Nanobody variants against a Sporosarcina ferritin-like domain-containing protein

Target sequence: MFVSTLKQAIHDEYQAYFFYKSLYEQLKEPMWKDFVRHAYEDEKSHYEMFQQLHYMLTGSFVPNPKRPIPCYDAKQCVQKALVDELESIETYKEMLLTIPFEEAYNPLFIALHDEMEHAIRMSTIYNALP

Starting nanobody, numbered sequentially rather than by an antibody scheme: ELQLVESGGGLVQAGGSLTVSCAASGSLLDYLLFGWSRQAPGKERELVAEILQIFSTKYADTVKGRFTISRDNAKNTLYLQMNSLKPEDTAMYYCAATSLDMELDEHIEYWGQGTQVTVSG

All structures and binding outcomes here are computed predictions, not measurements.

1. What does T98G do in the binder's CDR3 loop, where threonine only grazes target F61? Prediction: The modelled interaction gets much stronger, and this variant becomes the working design. G98 has no steady contact, but binder D105 gains hydrogen bonds to target Y14 and N64, and binder M102 gains a backbone hydrogen bond to target R67. Binder L104 loses its own to target N64. Glycine's flexibility probably lets the loop settle more favorably.

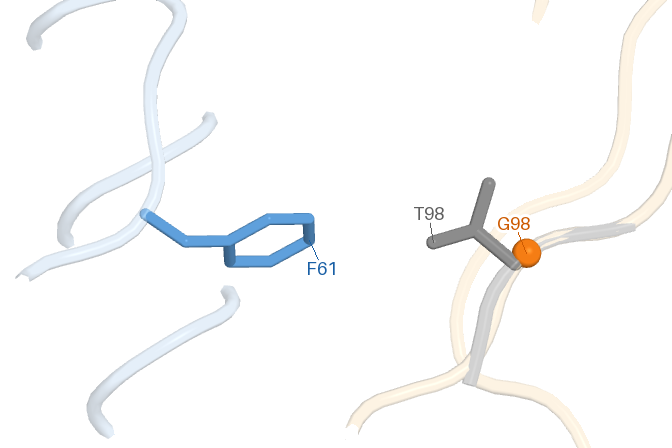
Binder T98G near target F61, with the old side chain gray, the new residue orange and target residues blue. In every panel, a dashed line is a polar contact in that particular model; the text goes by what most predictions agree on, which may be fewer bonds.

2. Binder L32 rests against target E48 and Q52, and binder H107 against target F61. What follows from L32V with H107I? Prediction: The modelled interaction weakens, so the pair is dropped. Both positions keep their partners, and V32 adds target F61. In CDR2, binder I54 picks up target M49 and binder F55 meets target Q52 and L53, while binder S56 leaves target M56. This shift may be costly, but neither change can be singled out.

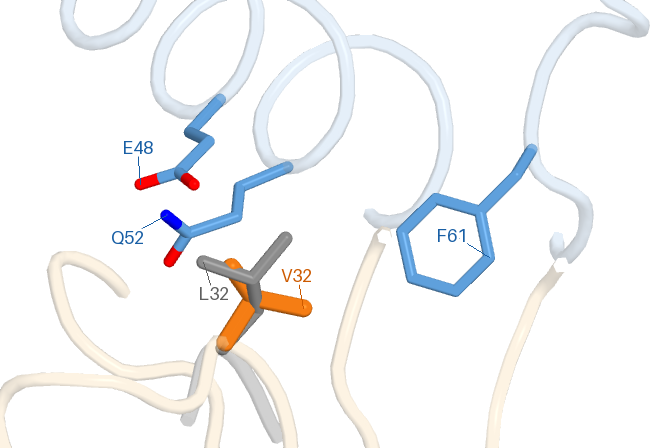
Binder L32V beside target E48, Q52 and F61.

3. Binder M102 nestles among target Y14, Y17, F18, K44 and Y47, while binder D105 bonds to target Y14, N64 and R67. How do M102W and D105Q fare? Prediction: Computed affinity falls steeply, and the working design stands. No reliable pose emerges, so new contacts cannot be assigned. Tryptophan may be too bulky here, or neutral glutamine may forfeit the salt bridge to target R67.

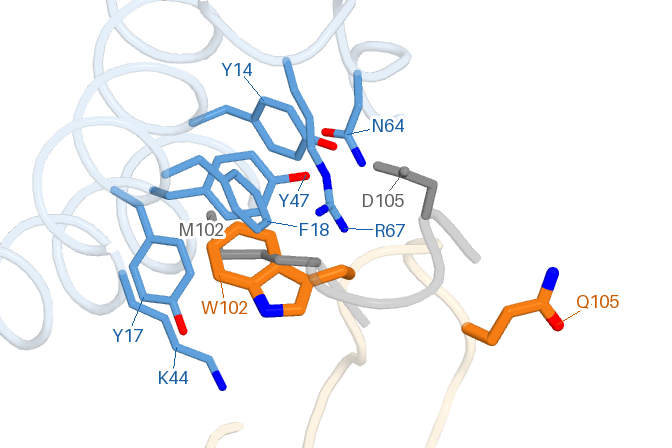
Binder M102W and D105Q with target Y14, Y17, F18, K44, Y47, N64 and R67.

4. What if D105N removes that same charge while L52M replaces a CDR2 leucine touching target Y55 and M56? Prediction: The pair is expected to destabilize the complex greatly and is set aside. Binder M52 keeps only target M56, and N105 holds no steady contact. Binder E103 also trades its salt bridge with target K21 for one with R67. Disruption of CDR3's polar network is a plausible cause, though either change could contribute.

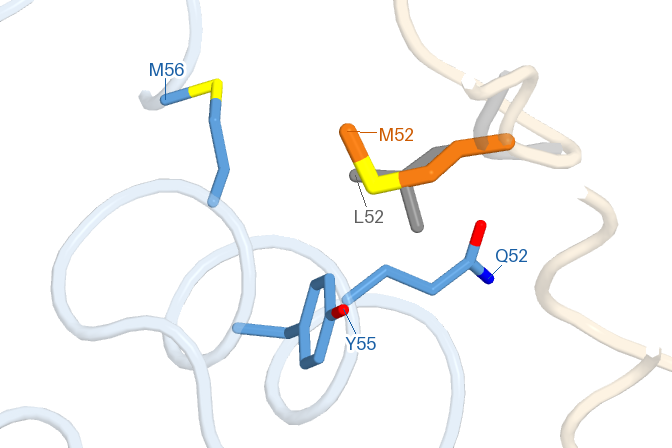
Binder L52M beside target Q52, Y55 and M56.

5. What happens when L32V, at the contact with target E48 and Q52, accompanies S99R, at a binder position with no steady partner? Prediction: Computed affinity rises, and both changes enter the working design. V32 keeps its contacts and adds target F61, while R99 still has no lasting partner. Valine also reaches F61 in variant 2, so that contact alone does not explain the gain.

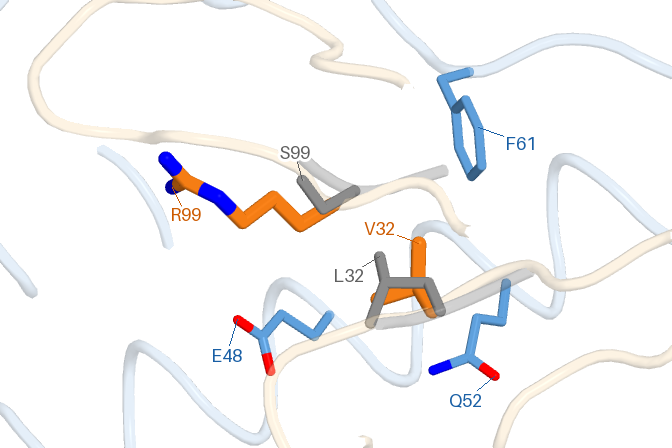
Binder L32V and S99R with target E48, Q52 and F61.

6. What does H107I do alone, replacing the histidine that leans on target F61? Prediction: The modelled interaction is about as strong as before, and the change is not kept. Isoleucine meets the same ring, suggesting that this contact does not need histidine's polar atoms.

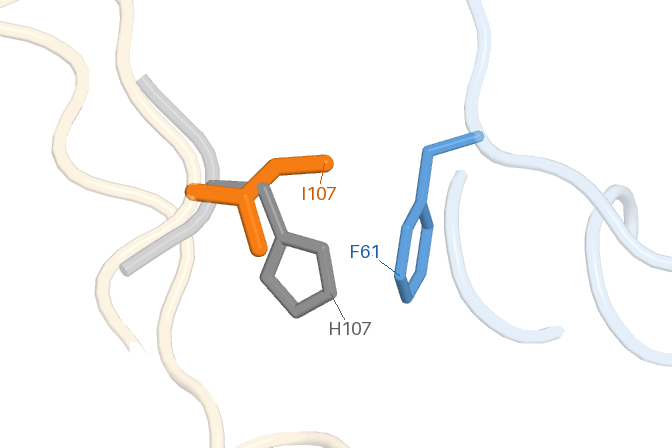
Binder H107I beside target F61.

7. Binder L52 now touches target Q52 and M56. How does its isomer fare in L52I? Prediction: Computed affinity falls sharply, so leucine stays. I52 retains both partners and adds target Y55, but CDR2 shifts as in variant 2. Binder V32 loses target E48, and binder M102 loses its backbone bond to target R67. Branching nearer the backbone may make the nanobody sit differently.

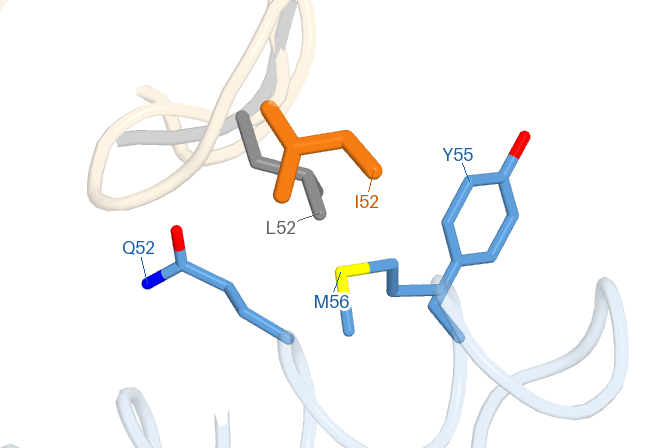
Binder L52I among target Q52, Y55 and M56.

8. Binder L33 lies against target Y55 and F61, and binder L100 against target Y47, Q51 and F61. What comes of L33Y with L100R? Prediction: The modelled interaction gets far weaker, and both leucines remain. The variant has no dependable pose. Added bulk at 33 or a charge at 100 may suit this largely aromatic surface poorly.

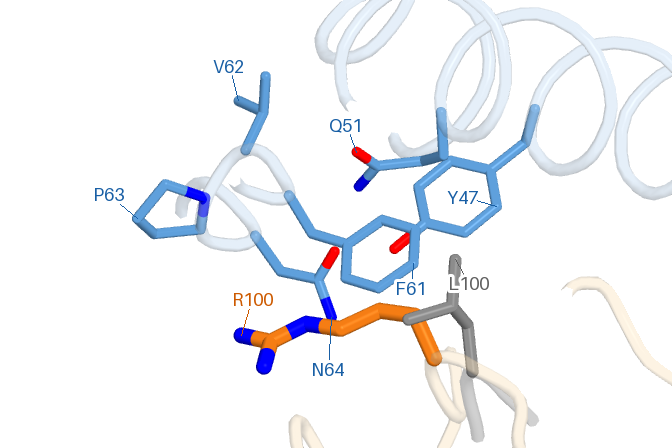
Binder L100R near target Y47, Q51, F61 and N64.

9. Binder Q53 makes a backbone hydrogen bond to target Q52, and binder H107 contacts target F61. What is the effect of Q53H with H107D? Prediction: Together they are expected to destabilize the complex severely, and neither is adopted. Both contacts survive, but the CDR2 shift recurs, and packing is lost between binder V32 and target F61 and between binder E50 and target Y55. A carboxylate against a phenyl ring may be unfavorable, though Q53H could also be responsible.

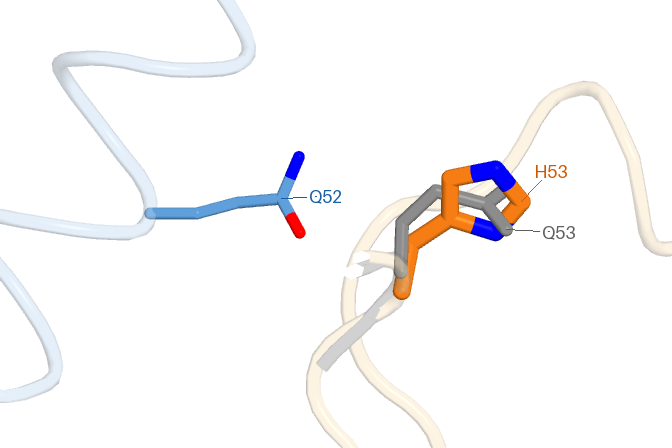
Binder Q53H beside target Q52.

10. Binder D30 has no steady partner, while binder S56 touches target M56. What do D30G and S56T bring? Prediction: Computed affinity stays roughly level, and the working design is unchanged. G30 brushes target E48, and T56 holds target M56, although binder L52 lets go of it. Threonine seems similar enough to stand in for serine.

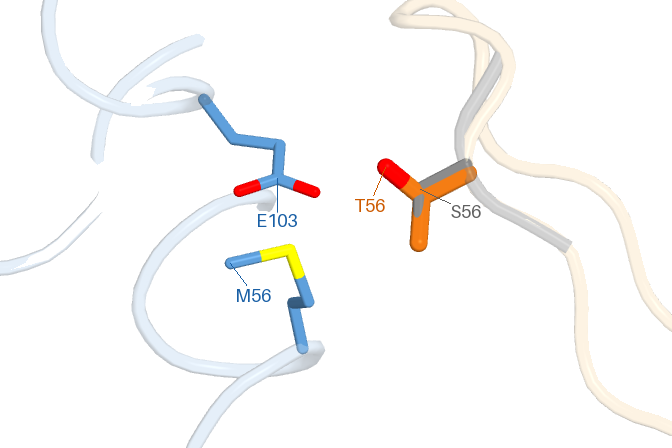
Binder S56T with target M56 and target E103.

11. How does L100F fare where leucine meets target Y47, Q51 and F61? Prediction: The modelled complex is about equally stable, so leucine is retained. F100 touches the same residues, while binder V32 loses target F61. The ring apparently does the same hydrophobic job with no net advantage.

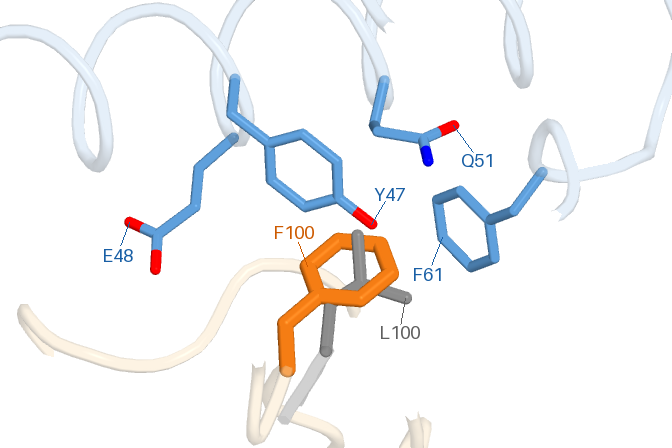
Binder L100F among target Y47, E48, Q51 and F61.

12. Binder L52 and S56 share target M56, and the leucine also touches target Q52. What if both grow, through L52W and S56R? Prediction: There is a large fall in computed affinity, and the variant is discarded. Both keep their partners, and W52 adds target Y55 and F61. However, target Y55 loses its hydrogen bond with binder E50 and its packing with binder L33. The larger side chains probably displace useful neighbors.

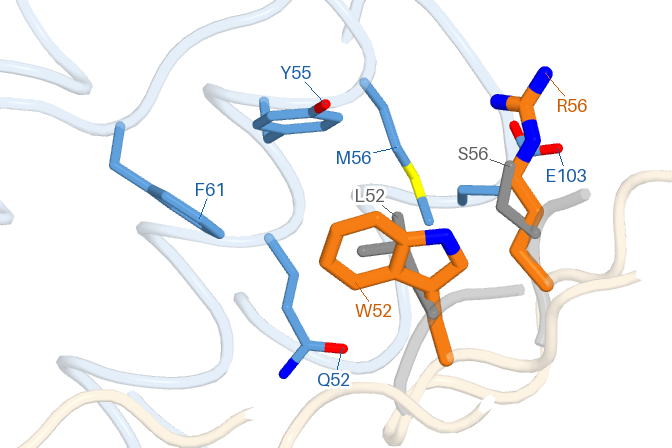
Binder L52W and S56R with target Q52, Y55, M56 and F61.

13. Binder F55 has no steady target contact. What happens when F55G joins H107I, at the position touching target F61? Prediction: The modelled interaction gets stronger, and both changes are carried forward. G55 also lacks a partner, and I107 only skims target F61. Since H107I alone is neutral in variant 6, the gain probably depends on F55G. The contacts do not explain it, though glycine may relax CDR2.

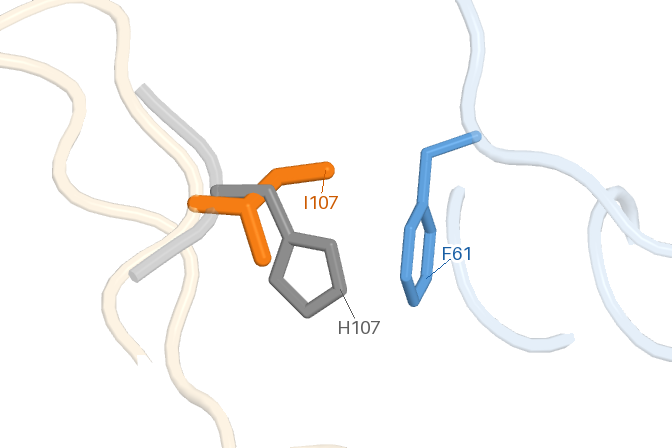
Binder H107I near target F61.

14. Binder D30 now grazes target K44 and E48, while binder L33 rests on target Y55 and F61. What results from D30N with L33T? Prediction: Computed affinity is essentially unchanged, and neither change is kept. N30 makes the same faint contacts, while T33 only just reaches the two rings. Close packing at binder position 33 may be dispensable, unless D30N compensates.

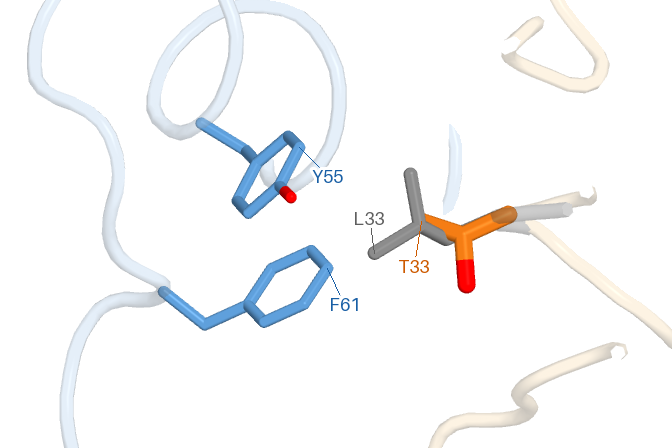
Binder L33T beside target Y55 and F61.

15. What does L100W do in place of the leucine lying against target Y47, Q51 and F61? Prediction: It is expected to destabilize the complex, so leucine stays. W100 keeps those partners, adds target E48 and hydrogen-bonds to target Y47. Yet binder V32, L33 and L52 lose target F61, Y55 and M56, respectively. Since phenylalanine is tolerated, tryptophan may exceed the room available.

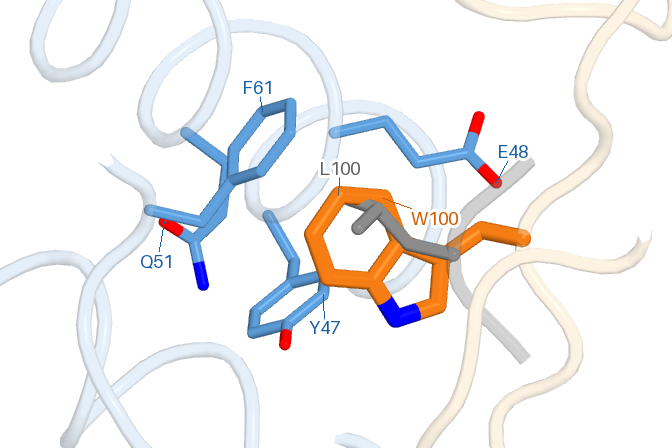
Binder L100W among target Y47, E48, Q51 and F61.

The best design overall carries L32V, F55G, T98G, S99R and H107I, and its predicted affinity is far above that of the start.

Final sequence: ELQLVESGGGLVQAGGSLTVSCAASGSLLDYVLFGWSRQAPGKERELVAEILQIGSTKYADTVKGRFTISRDNAKNTLYLQMNSLKPEDTAMYYCAAGRLDMELDEIIEYWGQGTQVTVSG

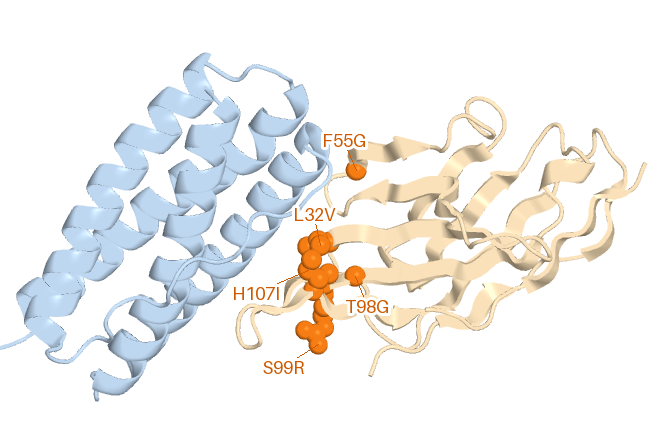
The final complex, with the target pale blue, the binder pale orange and side chains that differ from the start as orange spheres.

The predictions favor a CDR3 that combines moderate hydrophobic bulk with acidic side chains. Leucine or phenylalanine at binder position 100 covers target Y47, Q51 and F61, and flexible binder M102 fits among target Y14, Y17, F18, K44 and Y47. Binder E103 pairs with target K21 and hydrogen-bonds to target Y17, while binder D105 links target Y14, N64 and R67.

Around target Q52, Y55 and M56, they favor leucine at binder position 52, supported by a hydrogen bond from binder E50, backbone bonds from binder Q53 and I54, and a small residue at binder position 56. Binder V32 and L33 add packing on target F61. Glycine is favored at binder position 98 and probably 55, although neither holds the target directly.

In the binder, the predictions argue against isoleucine at 52 and tryptophan at 100. Paired changes also suggest caution with other replacements at 52, bulk at 102, charge at 100 or 107, and loss of the charge at 105. Extra contacts at one position can come at the expense of those its neighbors already make.